The target is a DNA-binding response regulator of the LytR/AlgR family from Chitinophagaceae.

Target sequence: MIRCIAVDDEPWALALLSDYIRKVPFLQLELATGNPIEALQLVQNGQADLAFLDIQMPEITGMQFMKIIGNKCRVILTTAYSEYALDGYDFQVIDYLLKPISFDRFYKAALRAQEQLQPQPQIAAVIEKEKETTAPEYIFIKSDSRIVKVTLNELLYIEGLKDYIAVHTSKGKIIALENMKTMEAGLPAGRFMRVHKSYIVALEQISTIERNRIFIREASIPIGDTYRDPFFAAIQGRHFG

Starting minibinder sequence: MKKRPKELTEEHLRRLVDAIEDKDYEEIFEIVKEIFGSEKDAYAFLRFFGRTYLARGKFNVSEEELLELFKKF

Computed backbone of the complex, before any changes:
Amino acid sequence: MIRCIAVDDEPWALALLSDYIRKVPFLQLELATGNPIEALQLVQNGQADLAFLDIQMPEITGMQFMKIIGNKCRVILTTAYSEYALDGYDFQVIDYLLKPISFDRFYKAALRAQEQLQPQPQIAAVIEKEKETTAPEYIFIKSDSRIVKVTLNELLYIEGLKDYIAVHTSKGKIIALENMKTMEAGLPAGRFMRVHKSYIVALEQISTIERNRIFIREASIPIGDTYRDPFFAAIQGRHFG
Amino acid sequence: MKKRPKELTEEHLRRLVDAIEDKDYEEIFEIVKEIFGSEKDAYAFLRFFGRTYLARGKFNVSEEELLELFKKF
């Protein structure tokens, strides 16, 4: 449970945020207030993990609020203005929500907060299994609001998609909010290899290598220029002719 | 646009009462935006609604109360 506060001088915004927080099972509303001093006291007492914070409050701005609380509480900012590109601020907020806030955008911000406040087992579990064993049989990947078990024998390749990755398995495709570097580090290096800025392949699943492309089932995967020499060196002891 | 509605129909009022009862904040905003023809004016009205009813713990409102609120805004 993530202990939340909502700080906004507008009753409409407080009602909306309160309702949305109550609809998200891993969030617990501790305080919804138009008084930033009341909110500061609760944060200073260690009673809040996350604040939904209006940038434009009349007495204390959201920026001033963040300077006071420091790292005691994580922040999702809310704003009525899209032109607030807040360059040069020395704050690491979890997300920015533009009013009027849709539930979809709110939920995505809540998931990012969960990721940062309640570490998901995706990376930590993979790293811990790598340290304990040399050949783990499965990994766990967070996809949307669930954790999916992926047997490594069924993992075909991983594709980078801007902010997401697609984990292609024999049983289907799993979309996850993760980066290629983290996945590369969490997979057994003798079984999986990064071959492109956007691709990691399972070496045992390769059917054909032709010119500069790797074929796995119906997929044709390019080999990136900087990955070429390491890849061919890695498979050199496994081919004849 | 002024604070006066661009178009306010009986259908708008019925839809708005239903959306408020359901706490469908996205639909409430869309209906008020239809009424004023402007996101800025719609949000200004919702701030006024919040100060008038939500701040006093009253969320459910009748069509007559909403009509009076639109007139006062």
């Amino acid at each position: 449970m993530i202990r939340c506060i909502a700080v906004d001088d507008e009753p409409w915004a407080l009602a909306l945020l309160s309702d949305y927080i109550r609809k998200v099972p891993f969030l617990q509303l501790e305080l919804a207030t138009g008084n930033p001093i009341e909110a500061l006291q609760l944060v200073q007492n260690g009673q809040a993990d996350l604040a939904f914070l209006d940038i434009q409050m009349p007495e204390i701005t959201g920026m001033q609020f963040m300077k006071i609380i420091g790292n005691k509480c994580r922040v999702i900012l809310t704003t009525a203005y899209s032109e607030y590109a807040l360059d040069g601020y020395d704050f690491q907020v979890i997300d920015y929500l533009l009013k009027p806030i849709s539930f979809d955008r709110f939920y995505k911000a809540a998931l990012r907060a969960q990721e940062q406040l309640q570490p998901q087992p995706q990376i930590a579990a993979v790293i811990e299994k790598e340290k304990e064993t040399t050949a783990p049989e499965y990994i766990f990947i967070k996809s949307d609001s669930r954790i999916v078990k992926v047997t490594l024998n069924e993992l075909l390749y991983i594709e980078g998609l801007k902010d997401y990755i697609a984990v292609h398995t024999s049983k289907g495709k799993i979309i996850a909010l993760e980066n290629m570097k983290t996945m590369e580090a969490g997979l057994p290096a003798g079984r999986f290899m990064r071959v492109h800025k956007s691709y990691i392949v399972a070496l045992e699943q390769i059917s054909t290598i032709e010119r500069n492309r790797i074929f796995i089932r119906e997929a044709s995967i390019p080999i990136g220029d900087t990955y070429r020499d390491p890849f061919f060196a890695a498979i050199q002891g496994r081919h004849f002719g | 646009m002024k604070k006066r509605p661009k178009e306010l129909t009986e259908e708008h009022l019925r839809r708005l009462v239903d959306a408020i009862e359901d706490k469908d904040y996205e639909e409430i905003f869309e209906i008020v935006k239809e009424i004023f023809g402007s996101e800025k004016d719609a949000y200004a009205f919702l701030r006024f609604f919040g100060r008038t009813y939500l701040a006093r713990g009253k969320f459910n409102v009748s069509e007559e109360e909403l009509l009076e609120l639109f007139k006062k805004f």

Every structure and every change in binding described here is a computational prediction, not a measurement.

What does L46R, in the binder's third helix, do?

The variant is predicted to bind more weakly than the starting design. Leu46 rests against the target's Trp12, and with arginine there the binder can no longer be placed reliably. A charged group is probably a poor replacement for a hydrophobic side chain beside this indole ring.

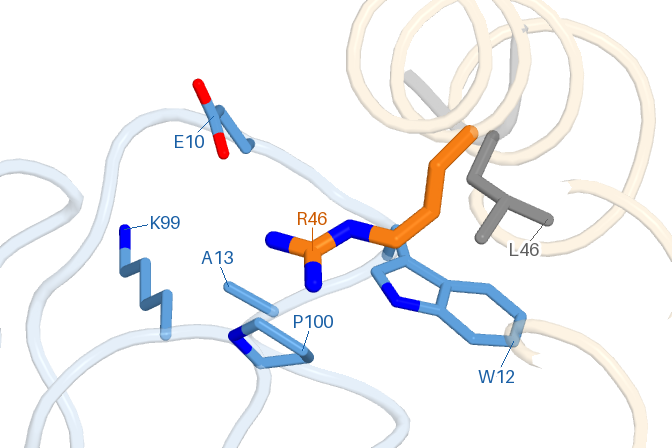
L46R laid onto the earlier design's pose, with the old side chain in gray, the new one in orange and target residues, including Trp12, Lys99 and Pro100, in blue. These views use one predicted model apiece and draw its polar contacts as dashes; the text follows the consensus of the predictions, so the two can differ.

How does G50M fare, one turn along the same helix?

It scores below the starting design. Gly50 only grazes the target's Pro11 and Trp12, and the methionine variant has no dependable binding mode. The helix may pass too close to these rings to leave room for a long side chain.

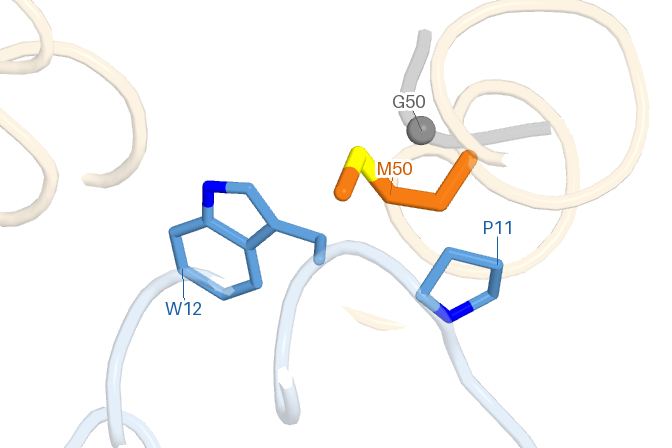
G50M beside the target's Pro11 and Trp12.

What comes of Y25W, in the binder's second helix?

Predicted binding is essentially unchanged, so the starting design stays. Tyr25 lies against the target's Trp12, Ala15, Leu16 and Asp19 and hydrogen-bonds to the Ala15 backbone. Tryptophan covers the same patch, reaches the target's Tyr20 and hydrogen-bonds to Asp19 instead. Elsewhere, binder Tyr43 gains contact with target Pro100, while binder Leu54 loses target Pro11. The gains and losses appear to cancel.

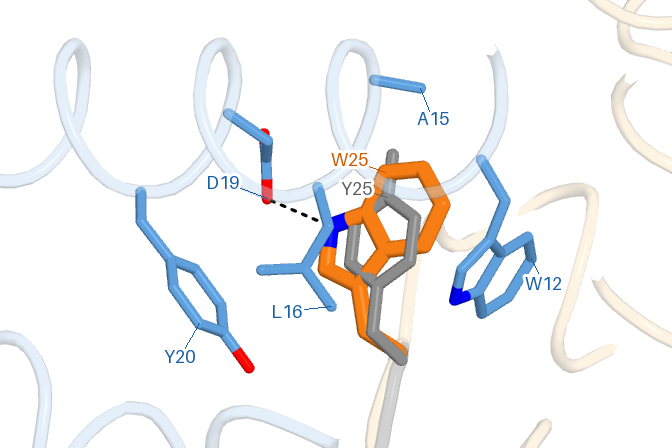
Y25W with the target's Trp12, Ala15, Leu16, Asp19 and Tyr20.

What happens with Y43R, in the third helix?

Predicted binding is reduced. Tyr43 hydrogen-bonds to the target's Glu10 and leans on its Lys99, whereas the arginine variant's placement is uncertain. Arginine could in principle pair with Glu10, but losing the ring and putting a positive charge near Lys99 may cost more.

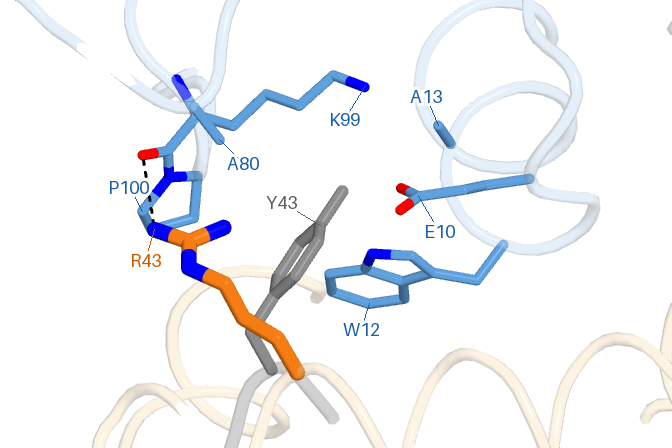
Y43R with nearby target residues, including Glu10, Trp12, Lys99 and Pro100.

And T52I, further along that helix?

This variant is predicted to bind much more tightly and becomes the best design so far. Neither threonine nor isoleucine makes a lasting contact with the target. Binder Tyr43 gains contact with target Pro100, but that also happens with Y25W to no net benefit, so the contacts do not explain the gain. Isoleucine is more hydrophobic and better suited to a helix than threonine, and may steady the binder's own fold.

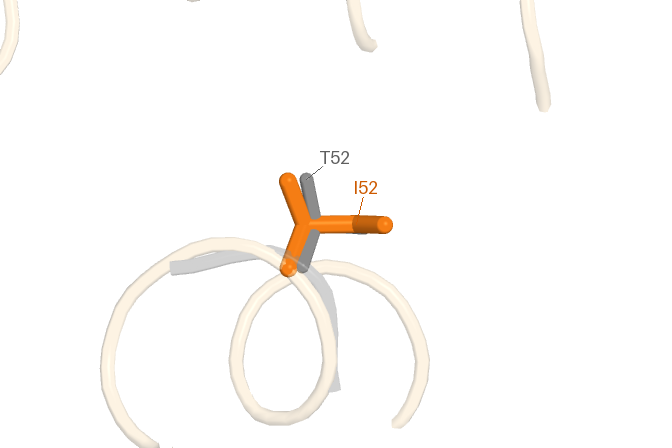
T52I, with the old binder laid onto the new pose and no target residue close enough to be drawn.

With T52I carried forward, what does the loop substitution D24E do?

It scores about level with the best design so far and is not kept. Asp24 only brushes the target's Lys162, and the longer glutamate finds no consistent partner, so the extra reach seems to offer nothing. Binder Phe49 also loses contact with target Trp12, at no evident cost.

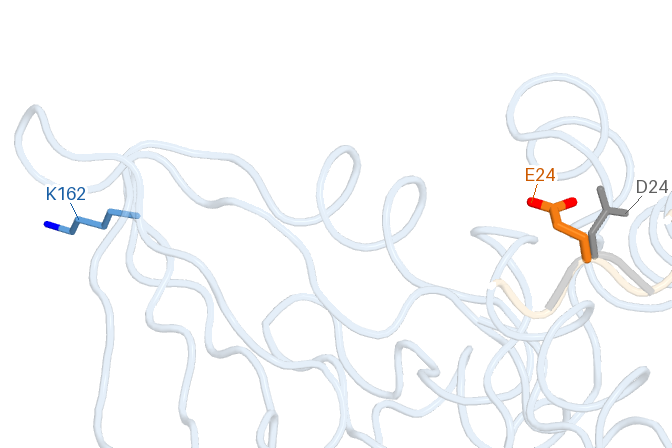
D24E near the target's Lys162.

What about K23R, next door in the same loop?

Predicted binding is improved, and K23R+T52I becomes the best design so far. Lys23 hardly reaches the target's Asp19, while arginine forms a salt bridge with it. The charge is the same, so the gain probably comes from geometry: the guanidinium group extends further and is well shaped to pair with a carboxylate.

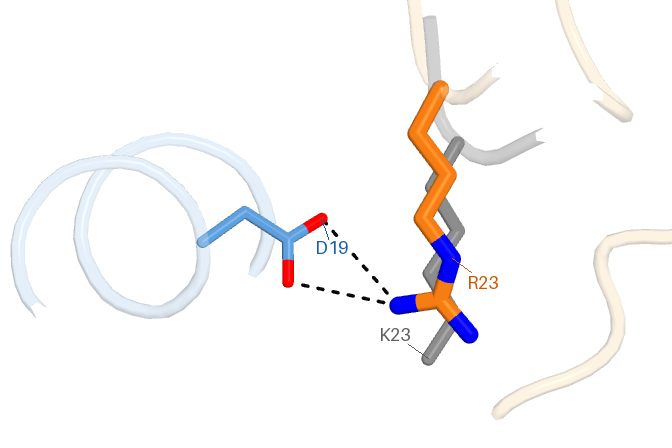
K23R with the target's Asp19.

How does R51A, in the third helix, affect the design?

The variant scores far below the best design so far. Arg51 lies against the target's Pro11, which alanine scarcely reaches. The long hydrocarbon stem of arginine can cover a proline ring, and its charge may also suit the target's nearby Asp9 and Glu10. The substitution removes both features, so their roles cannot be separated.

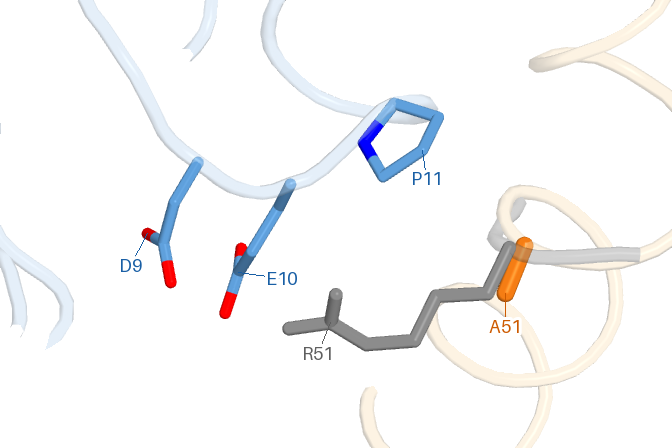
R51A with the target's Asp9, Glu10 and Pro11.

What does an aromatic ring do at binder position 46, in L46F?

Predicted binding is sharply reduced. The fit of Leu46 against the target's Trp12 gives way to a complex with no well-defined arrangement. Phenylalanine is hydrophobic too, which suggests that size and shape matter here, and that a broad, rigid ring cannot stand in for branched leucine.

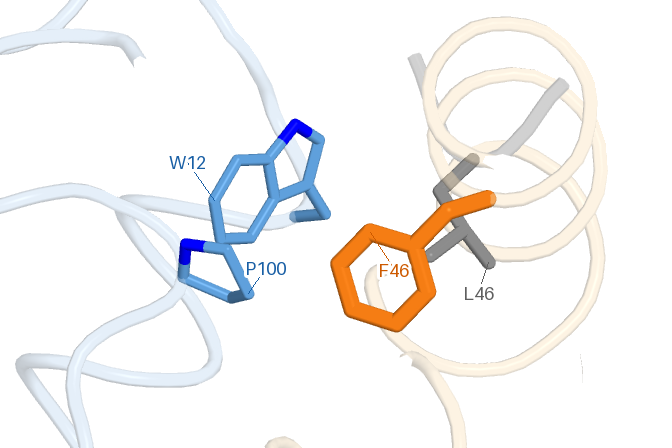
L46F with the target's Trp12 and Pro100.

And an acid at the same position, L46D?

It is predicted to bind much more weakly, and again the binder cannot be positioned with confidence. Aspartate is short and charged, and would be costly to bury against the target's Trp12. Together with the arginine and phenylalanine variants, this points to a site suited to a medium-sized aliphatic side chain.

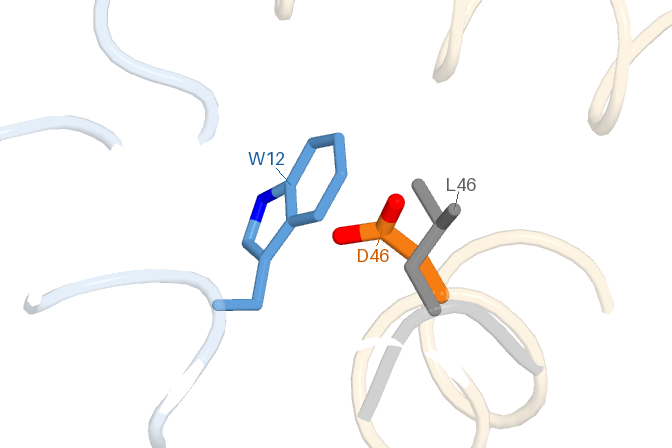
L46D laid onto the earlier design's pose, with the target's Trp12.

Back in the second helix, what is the effect of Y25I?

The variant falls far below the best design so far. In that design, Tyr25 sits against the target's Trp12, Ala15, Leu16 and Asp19, and now hydrogen-bonds to Asp19 as well as to the Ala15 backbone. With isoleucine, no reliable complex emerges. This shorter side chain cannot form hydrogen bonds and probably cannot span the patch.

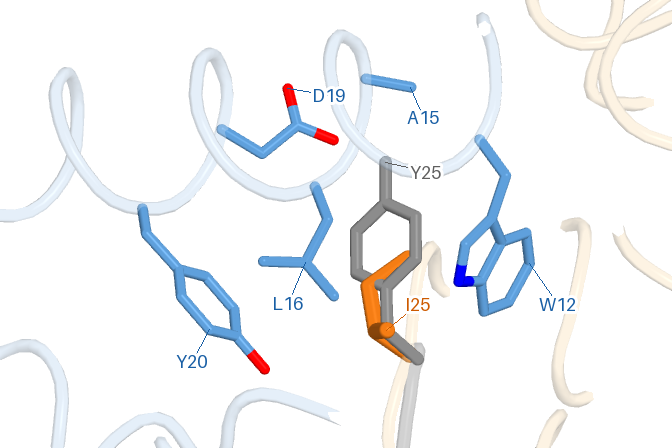
Y25I laid onto the earlier design's pose, with the target's Trp12, Ala15, Leu16, Asp19 and Tyr20.

What if only the hydroxyl is removed, with Y25F?

Predicted binding is reduced, though less than with isoleucine. Phenylalanine keeps the contacts with the target's Trp12, Ala15, Leu16 and Asp19, but the hydrogen bonds to Ala15 and Asp19 disappear, as does the salt bridge from binder Arg23 to Asp19. The ring seems enough to seat the binder, while the hydroxyl may organize the polar contacts around Asp19.

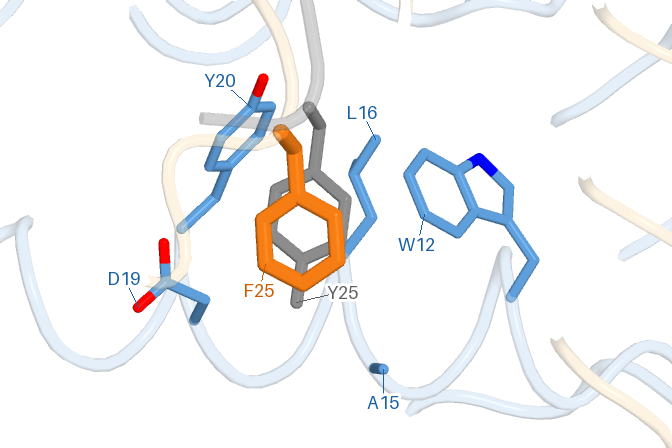
Y25F with the target's Trp12, Ala15, Leu16, Asp19 and Tyr20.

How does F29K, one turn along the second helix, turn out?

The variant is predicted to bind far more weakly. Phe29 rests on the target's Pro100, a favorable pairing of aromatic and proline rings. Lysine instead touches the target's Trp12 and hydrogen-bonds to its Tyr20, and the binder shifts. Binder Glu26 gains a hydrogen bond to Tyr20, and binder Leu54 meets target Pro11. However, binder Arg23 loses its salt bridge, and binder Tyr25 loses its hold on the target's Leu16 and Ala15 backbone. The new contacts apparently do not repay those given up.

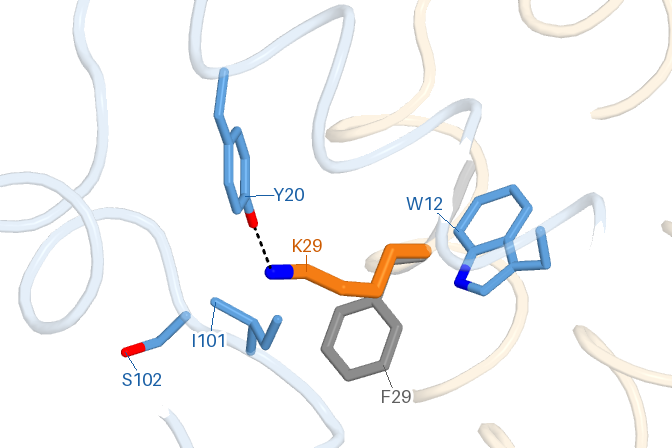
F29K, with the old binder laid onto the new pose, near the target's Trp12, Tyr20, Ile101 and Ser102.

What does L54Y do in the third helix?

It scores far below the best design so far. Leu54 contacts the target's Trp12, and tyrosine keeps that contact while adding the target's Pro11 and Ala15, so the contacts do not account for the drop. The larger ring may crowd the site or bury its hydroxyl without a partner.

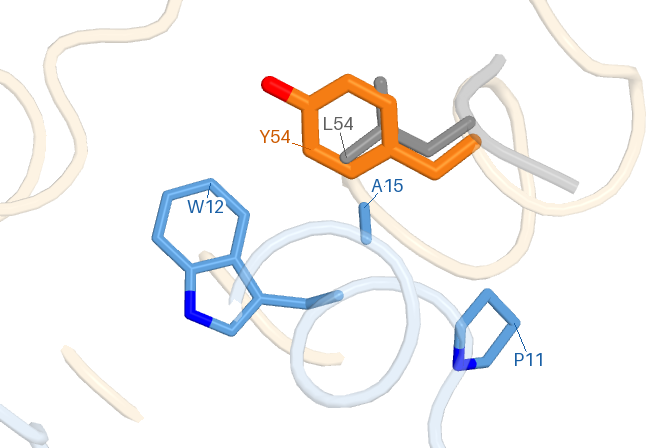
L54Y with the target's Pro11, Trp12 and Ala15.

How does Y25W behave now that K23R+T52I is in place?

This time predicted binding is reduced. Tryptophan again reaches the target's Tyr20 and gives up the hydrogen bond to the Ala15 backbone, but now it also loses contact with target Trp12. Its hydrogen bond to Asp19 is no longer a gain, because Tyr25 already makes one. That may be why a substitution that is neutral in the starting design carries a cost here.

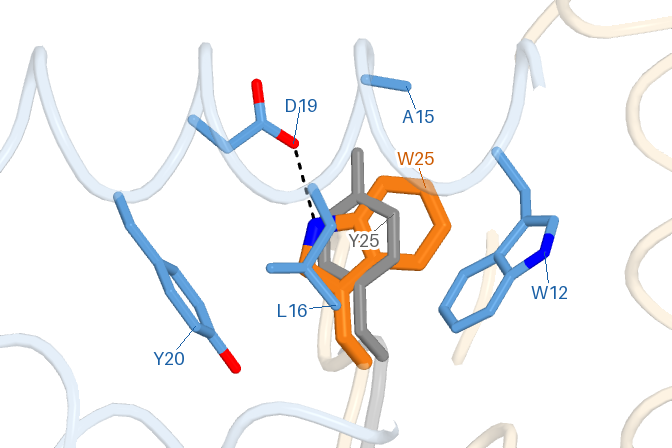
Y25W among the target's Trp12, Ala15, Leu16, Asp19 and Tyr20.

What about F59W, in the loop after the third helix?

The variant is predicted to bind more tightly, and F59W joins the best design so far. Phe59 only skims the target's Ala15, whereas tryptophan settles against it. Binder Tyr25 also gains contact with target Tyr20. The larger indole probably fills space left open over the small alanine side chain.

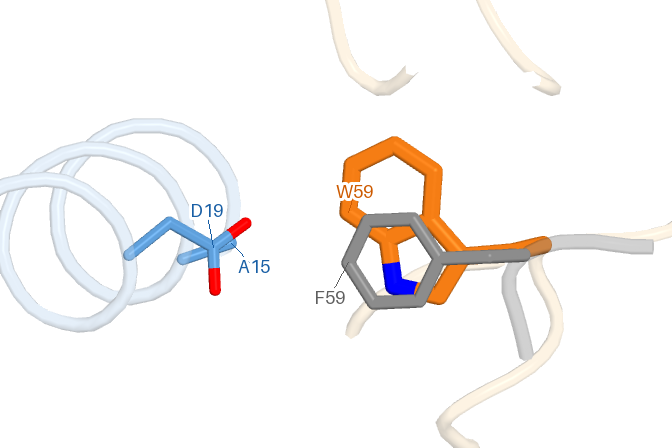
F59W with the target's Ala15 and Asp19.

What does a positive charge do at binder position 25, in Y25R?

Predicted binding is greatly reduced. Tyr25 now contacts the target's Trp12, Ala15, Leu16, Asp19 and Tyr20, with its hydrogen bonds intact, while the arginine variant has no trustworthy placement. Although arginine might pair with Asp19, the rest of this patch is largely nonpolar and appears to need an aromatic ring.

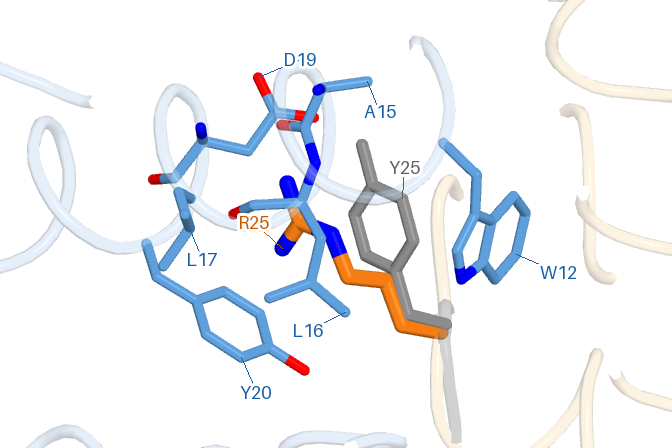
Y25R laid onto the earlier design's pose, with target residues including Trp12, Ala15, Leu16, Asp19 and Tyr20.

Which design comes out best overall?

It is K23R+T52I+F59W, which is predicted to bind much more tightly than the starting design and has a confidently modelled interface.

Final sequence: MKKRPKELTEEHLRRLVDAIEDRDYEEIFEIVKEIFGSEKDAYAFLRFFGRIYLARGKWNVSEEELLELFKKF

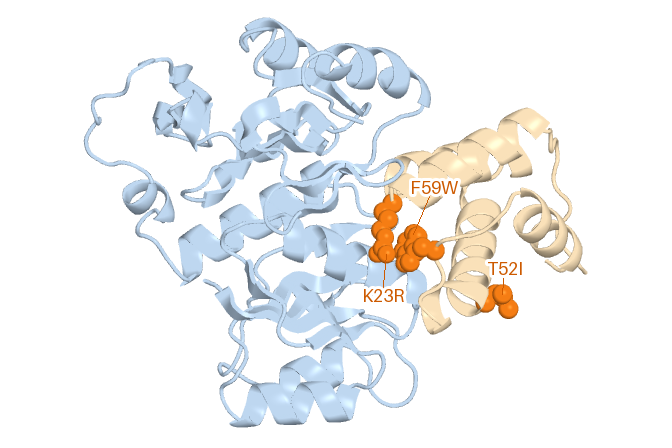
The whole final complex, with the target in pale blue, the binder in pale orange and the side chains changed by K23R+T52I+F59W as orange spheres.

What does this target want from a binder?

The predictions favor a closely fitted nonpolar surface around the target's Trp12, supplied by the binder's Tyr25, Ile28, Tyr43, Leu46, Phe49 and Leu54. Among the side chains tried, leucine does best at 46 and 54. Tyrosine is favored at 25, where it combines an aromatic ring with hydrogen bonds to the target's Ala15 backbone and Asp19. Around this core, binder Phe29 covers target Pro100, binder Ala55 meets target Pro11, and a tryptophan at 59 reaches target Ala15.

At the polar edges, the predictions favor arginine at 23 for the target's Asp19 and tyrosine at 43 for its Glu10. The final model also pairs binder Arg47 with Glu10 and binder Asp24 with target Lys162, and binder Glu26 hydrogen-bonds to the target's Phe103 backbone, though no variant tests positions 26 or 47. Arginine at 51 and isoleucine at 52 are strongly favored over alanine and threonine respectively, although neither is among the final design's steady contacts.

The predictions argue against charged side chains at binder positions 25, 29, 43 and 46, extra bulk at 46, 50 and 54, and removing the ring or hydroxyl of Tyr25. Touching more of the target is not enough in itself: a larger side chain improves predicted binding at loop positions 23 and 59, where the original hardly reaches its partner, but at none of the helical positions tried around the target's Trp12.